Student: The target is a SAM domain-containing protein from Diversisporales, and a 90-residue minibinder is being redesigned against it. What kind of protein is it, and where does the binder sit?
Target: MSNLPTVEHVKTWSQEDVKIFLQNNKIELDLEDKDIEILYNQKVKGSNFFDFTITDFKRWKIPLKPAKKIVKLIKDIQKESTIVIGK
Starting binder: PTLRETLAAIIRLLERLVRLSGGLRAEELREARAMVERDPNRESLSSAPNVLTQLEIEIRHRGEETEAMARALERAKAAAARAMRILKAQ

Tutor: SAM domains are small helical bundles that often mediate contacts between proteins. The site here combines the target's N-terminal tail, Met1 to Pro5, with a helical face carrying Asp17, Ile20, Phe21, Asn24, Asn25, Ile27 and Glu28. Trp13, Ser14 and Asp30 lie at its edges. It is therefore part greasy, part polar and noticeably acidic, although the target's Lys69 adds a positive charge nearby. The binder covers it mainly with helix 3, helped by helix 4. Structures and outcomes alike are computed: each verdict condenses how a prediction model sees the interface, and nothing was measured at the bench.

Student: Start with T53E/Q54Y/H61Y, all on the binder's helix 3. What happens?

Tutor: Predicted affinity falls sharply, so the starting design remains the best design so far. Before the changes, Thr53 packs against the target's Phe21 and hydrogen-bonds to Asn24, Gln54 reaches the backbone of Asn3 and rests on Pro5, and His61 hydrogen-bonds to Asp17. In the variant the model finds no placement it trusts, so no new contacts can be read. Glu53 would bring a negative charge to an acidic site, which may contribute, but the three changes can't be separated.

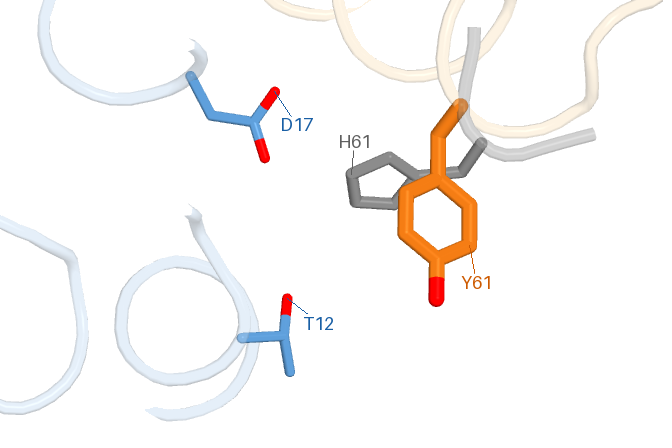
H61Y laid onto the earlier design's pose, with the old side chain in gray, the new one in orange and the target's Thr12 and Asp17 in blue. Each close-up shows one of several predicted models, with close polar atoms joined by dashes; the text goes by what most predictions agree on, which may be fewer bonds.

Student: What about P49H/T53S/K88Y, two changes on helix 3 and one on helix 4?

Tutor: Predicted affinity drops steeply again, and the variant is set aside. Pro49 had rested on Asn24, Thr53 had touched Phe21 and Asn24, and Lys88 had paired with Asp30 while hydrogen-bonding to the backbone of Ile27. No reliable pose replaces them. Tyrosine can't supply lysine's positive charge, a plausible part of the loss, though any of the three could be responsible.

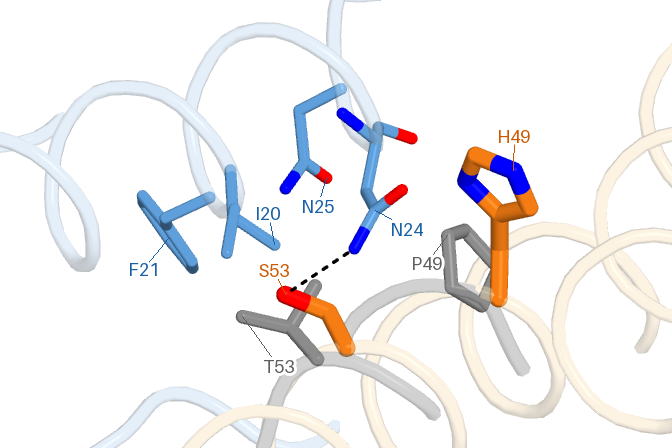
T53S and P49H beside the target's Ile20, Phe21, Asn24 and Asn25.

Student: And T53I/R85K, with position 85 on helix 4 over Ile27?

Tutor: This variant also sees its predicted affinity fall a long way, and it isn't kept. Isoleucine is greasy enough for Phe21 but can't hydrogen-bond to Asn24 as Thr53 does, which may matter. Arg85 only packs on Ile27, and lysine keeps its charge. Still, the model gives no dependable pose, and the pair was changed together.

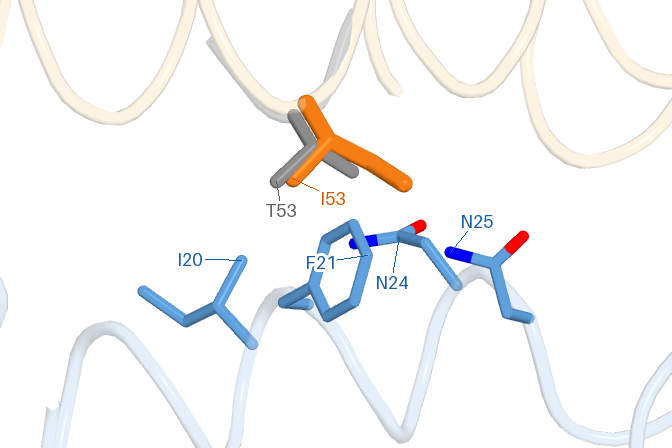
T53I beside the target's Ile20, Phe21, Asn24 and Asn25.

Student: Next is S46R/E56Q. Both positions are on helix 3, with Ser46 near the target's tail and Glu56 against Ile20. How does that fare?

Tutor: Predicted affinity rises, and both changes carry forward. Ser46 had touched Met1 and hydrogen-bonded to the backbone of Ser2; Arg46 keeps only the Met1 contact. Gln56 still packs on Ile20 and adds a hydrogen bond to Asn24. Swapping a negative residue for a neutral one, and a neutral one for a positive one, probably suits this acidic surface, but the gain belongs to the pair.

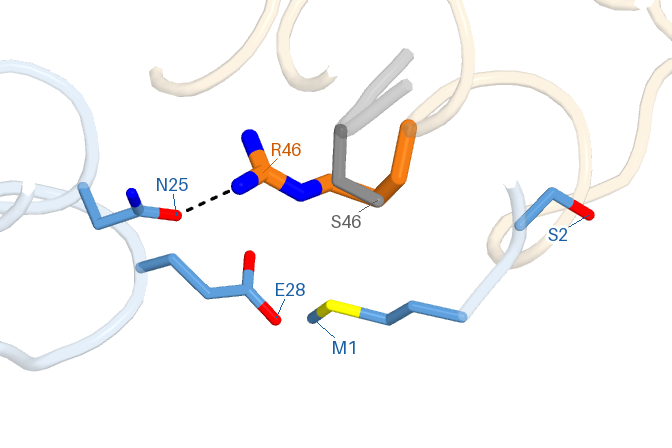
S46R beside the target's Met1, Ser2, Asn25 and Glu28.

Student: From that design, try N50H/I57N, in the middle of helix 3.

Tutor: Predicted affinity falls sharply, leaving the best design so far unchanged. Asn50 had hydrogen-bonded to the backbone of Ser2 and packed on Asn3, while Ile57 sat against Trp13, Asp17 and Ile20. The variant's interface can't be placed with confidence. A polar asparagine is likely a poor substitute for isoleucine beside Trp13 and Ile20, though His50 may share the blame.

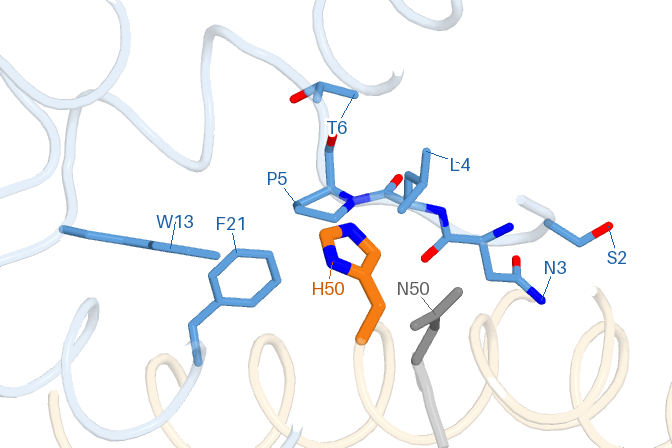
N50H laid onto the earlier design's pose, near the target's Ser2, Asn3, Leu4, Pro5, Thr6, Trp13 and Phe21.

Student: Now a single change, E67P, on helix 4 at a position with no steady contact to the target.

Tutor: Predicted affinity falls, though less drastically, and Glu67 stays. Pro67 touches nothing on the target either. Elsewhere, Ser47 gains a contact with Ser2 and Arg60 a hydrogen bond to Ser14, while Arg25 loses one to His9. Those shifts don't explain the drop. Proline often fits badly within a helix, so the cause may lie inside the binder.

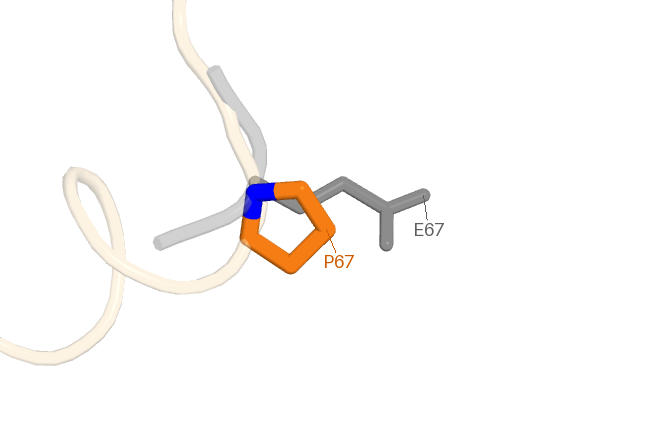
E67P on helix 4, with no target residue close enough to be drawn.

Student: What does T53Y do on its own?

Tutor: Predicted affinity falls sharply, and here the change stands alone, so the loss belongs to it. Thr53 had packed on Phe21 and hydrogen-bonded to Asn24; with tyrosine, the model settles on no trustworthy pose. Tyrosine is much bulkier, and there may simply be no room for it. Thr53 stays.

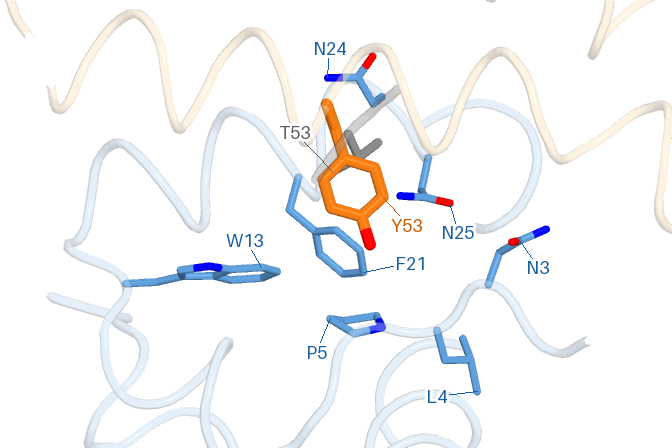
T53Y among the target's Asn3, Leu4, Pro5, Trp13, Phe21, Asn24 and Asn25.

Student: Then R46F/I57V, giving one position an aromatic ring and trimming the other slightly?

Tutor: Another steep fall in predicted affinity, and neither change is kept. Arg46 had been lying on Met1, and Ile57 against Trp13, Asp17 and Ile20. No firm pose survives. Valine is greasy but smaller than isoleucine, so it may fill the space less well; phenylalanine gives up arginine's charge. The variant doesn't say which counts more.

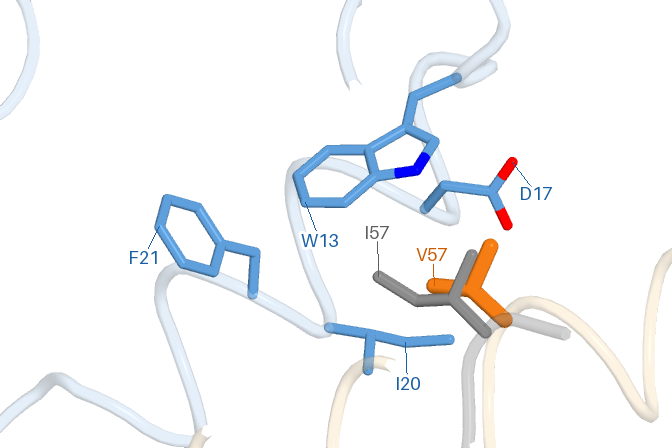
I57V beside the target's Trp13, Asp17, Ile20 and Phe21.

Student: How about R46I/E74A/K88A, where Glu74, on helix 4, has no steady contact with the target?

Tutor: Predicted affinity falls heavily, so the best design so far holds. Arg46 touches Met1, and Lys88 packs on Ile27, hydrogen-bonds to its backbone and pairs with Asp30. The model offers no clear view of what follows. Two positive charges vanish near an acidic surface, a likely handicap, but the three changes remain entangled.

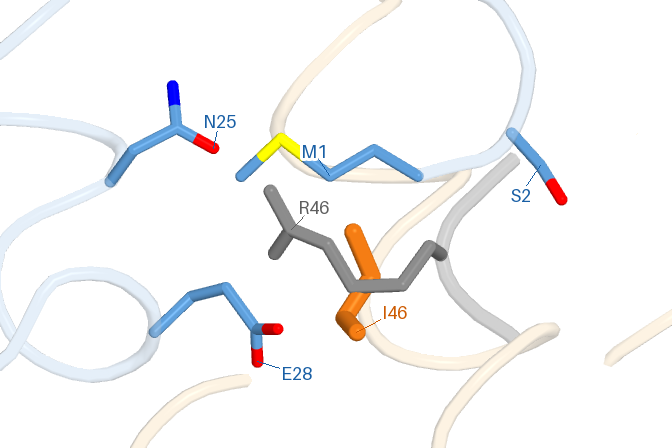
R46I beside the target's Met1, Ser2, Asn25 and Glu28.

Student: Consider T6D/R85A. Thr6 is on helix 1, away from the target, and Arg85 packs on Ile27.

Tutor: Predicted affinity hardly moves, and the variant isn't adopted. Asp6 still meets nothing, and Ala85 only grazes Ile27. Gln56 loses its hydrogen bond to Asn24 and Arg25 its bond to His9, while Lys77 gains packing on Asn24. Arg85's contact may thus be dispensable, unless one change hides the other's effect.

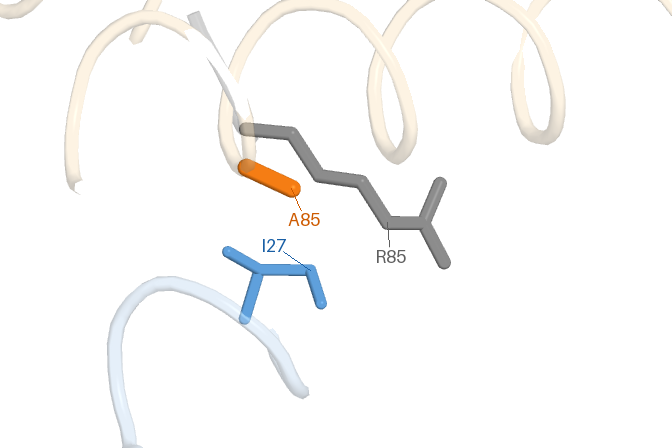
R85A beside the target's Ile27.

Student: What of K77E/K88G, both on helix 4?

Tutor: Predicted affinity falls sharply, and both lysines stay. Lys77 had only a light contact with Asn24, whereas Lys88 held Ile27 and Asp30. The variant yields no pose worth reading. Glutamate reverses a charge near an acidic site and glycine removes a side chain altogether; either could hurt, and nothing here tells them apart.

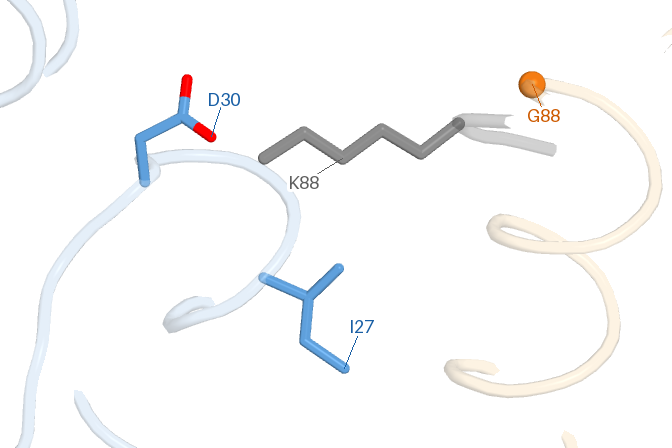
K88G laid onto the earlier design's pose, near the target's Ile27 and Asp30.

Student: Now P49R alone. By this stage Pro49, on helix 3, has no steady contact with the target.

Tutor: Predicted affinity rises, and Arg49 joins the best design so far. It hydrogen-bonds to Asn25 and forms a salt bridge with Glu28. Lys77 also gains a hydrogen bond and packing on Asn24, although Arg46 loses Met1 and Met35 loses Ser2. Opposite charges meeting at Glu28 probably account for much of the gain, and as a single change it earns the credit.

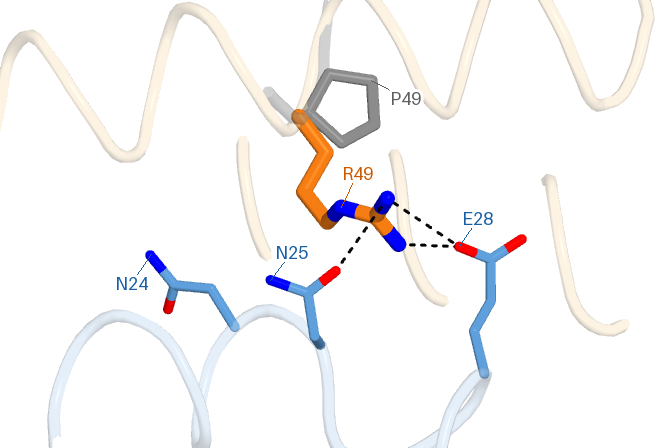
P49R beside the target's Asn24, Asn25 and Glu28.

Student: Try R46K/S47K/R60K, three lysines along helix 3.

Tutor: Predicted affinity falls sharply, and none is kept. This time the contacts are readable. Lys46 keeps the salt bridge with Glu28 that Arg46 now makes. Lys47 still bonds to Asn3 but loses Met1 and Ser2. Lys60 packs on Ile20 but loses the salt bridge with Asp17 and the contact with Glu16. Asn50 also lets go of the Ser2 backbone. So positive charge alone isn't enough, though the costliest swap can't be singled out.

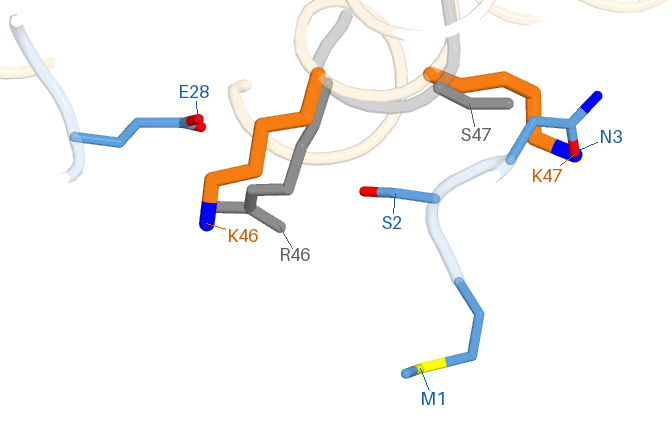
S47K and R46K beside the target's Met1, Ser2, Asn3 and Glu28.

Student: What about R49Q/N50Y, which alters the new arginine and its neighbor?

Tutor: Predicted affinity rises, and both changes carry forward. Gln49 gives up Asn25 and Glu28 for a hydrogen bond to the backbone of Asn24. Tyr50 loses the Ser2 backbone but packs on Asn3, Leu4, Phe21 and Asn25. Arg42 now pairs with Glu28, too. The broad aromatic ring may repay the lost arginine contacts, but only the combination is tested.

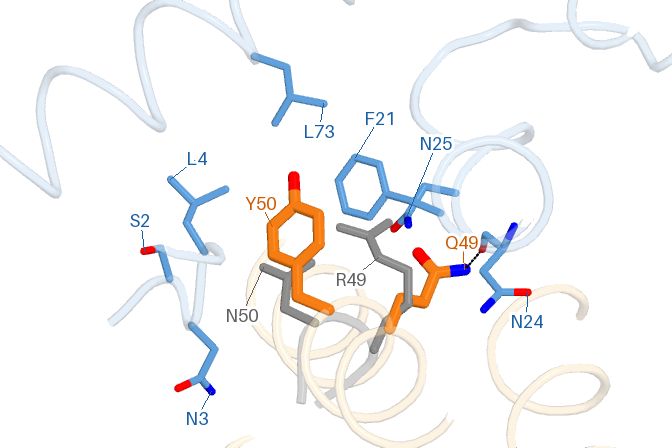
N50Y and R49Q among the target's Ser2, Asn3, Leu4, Phe21, Asn24, Asn25 and Leu73.

Student: Next, R46D/I57A on that design?

Tutor: Predicted affinity falls a long way, and the variant is dropped. Arg46 had been paired with Glu28, and Ile57 packed on Trp13 and Asp17. No convincing pose remains. Aspartate would set negative against negative at Glu28, and alanine is much smaller than isoleucine; both look unfavorable, in unknown proportion.

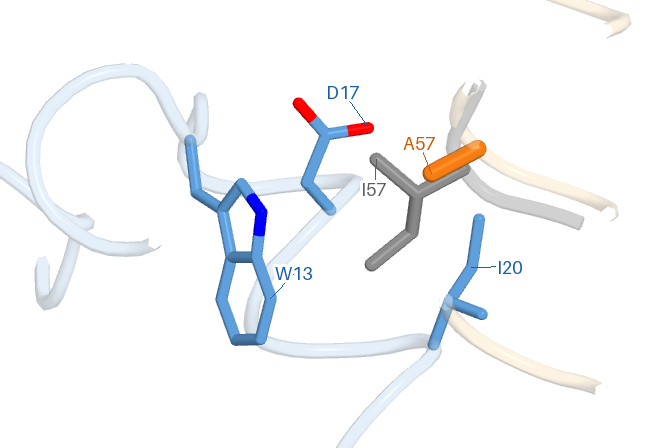
I57A laid onto the earlier design's pose, near the target's Trp13, Asp17 and Ile20.

Student: And S47A/Q49R, which puts arginine back at 49 beside Tyr50?

Tutor: Predicted affinity falls sharply, so Ser47 and Gln49 remain. Arg49 does regain Asn25 and Glu28, yet that doesn't rescue the variant. Ser47 had hydrogen-bonded to Asn3 and the backbone of Ser2; Ala47 merely packs on Asn3. Losing that polar group may be costly, but a clash of roles between Arg49 and Tyr50 can't be excluded.

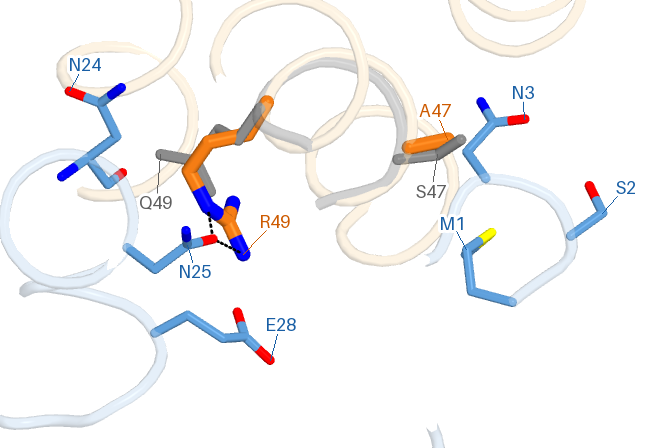
Q49R and S47A beside the target's Met1, Ser2, Asn3, Asn24, Asn25 and Glu28.

Student: Then L29T/Q49R/Y50N, where Leu29 is on helix 2 and doesn't touch the target?

Tutor: Predicted affinity rises, and all three changes are kept. Arg49 again holds Asn25 and Glu28, and Asn50 again reaches the Ser2 backbone while packing on Asn3 and Leu4. Ile57 regains Ile20. This restores the earlier Arg49 and Asn50 pair, with Thr29 the only difference from that design. The successive rankings hint that Thr29 helps, but it makes no contact that would explain how.

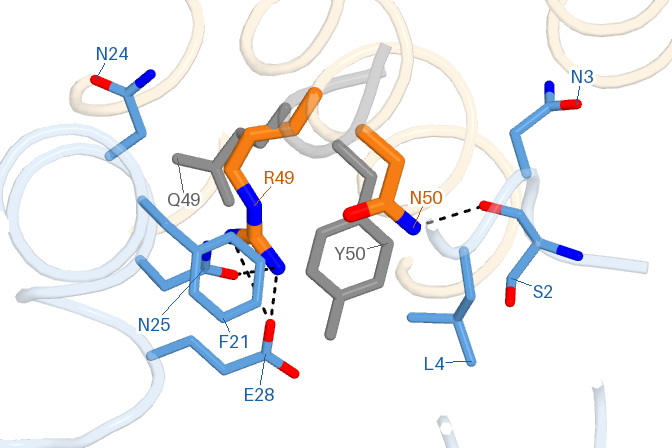
Y50N and Q49R among the target's Ser2, Asn3, Leu4, Phe21, Asn24, Asn25 and Glu28.

Student: What does K88E do by itself, with Lys88 hydrogen-bonding to the Ile27 backbone and paired with Asp30?

Tutor: Predicted affinity stays about level, and Lys88 is retained. Glu88 loses both polar contacts and only brushes Ile27. A negative charge near Asp30 ought to be unwelcome, so the contacts don't explain why so little changes. This salt bridge may simply count for little at the edge of the site.

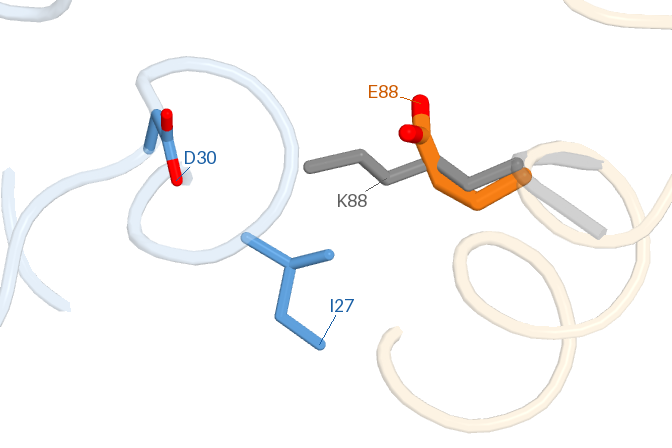
K88E beside the target's Ile27 and Asp30.

Student: Which design finishes on top?

Tutor: The one carrying L29T, S46R, P49R and E56Q relative to the start. Its predicted affinity is far above the starting design's, and the model places its interface with confidence.
Final binder: PTLRETLAAIIRLLERLVRLSGGLRAEETREARAMVERDPNRESLRSARNVLTQLQIEIRHRGEETEAMARALERAKAAAARAMRILKAQ

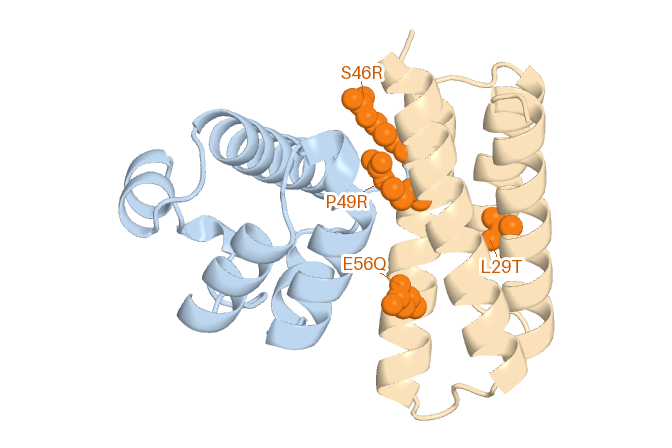
The whole final complex, with the target in pale blue, the binder in pale orange and the side chains that differ from the start as orange spheres.

Student: So what does this target want from a binder?

Tutor: The predictions favor a helix 3 that matches the site's mixed character. Positive side chains suit Glu28: Arg49 has the clearest support, having helped as a single change, while Arg42 and Arg46 make the same pairing in the final design. At 46, phenylalanine, isoleucine, lysine and aspartate all appear in variants that fall, though always alongside other changes.

In the middle, the predictions favor a compact residue that can both pack and hydrogen-bond at 53, where threonine meets Phe21 and Asn24. Tyrosine fails there alone; glutamate, serine and isoleucine fail in company. Position 57 seems to want isoleucine's full greasy bulk against Trp13 and Ile20, since asparagine, valine and alanine all accompany losses. Gln56 adds a polar contact with Asn24, and Arg60 and His61 both engage Asp17.

Toward the tail, small polar residues look useful: Ser47 for Asn3, Asn50 for the Ser2 backbone. Tyrosine at 50 is also tolerated, at least beside Gln49. On helix 4, the Ile27 edge looks more forgiving, as R85A, made with T6D, and K88E alone change little. The predictions advise against proline at 67, and against judging a change by charge or contact count alone.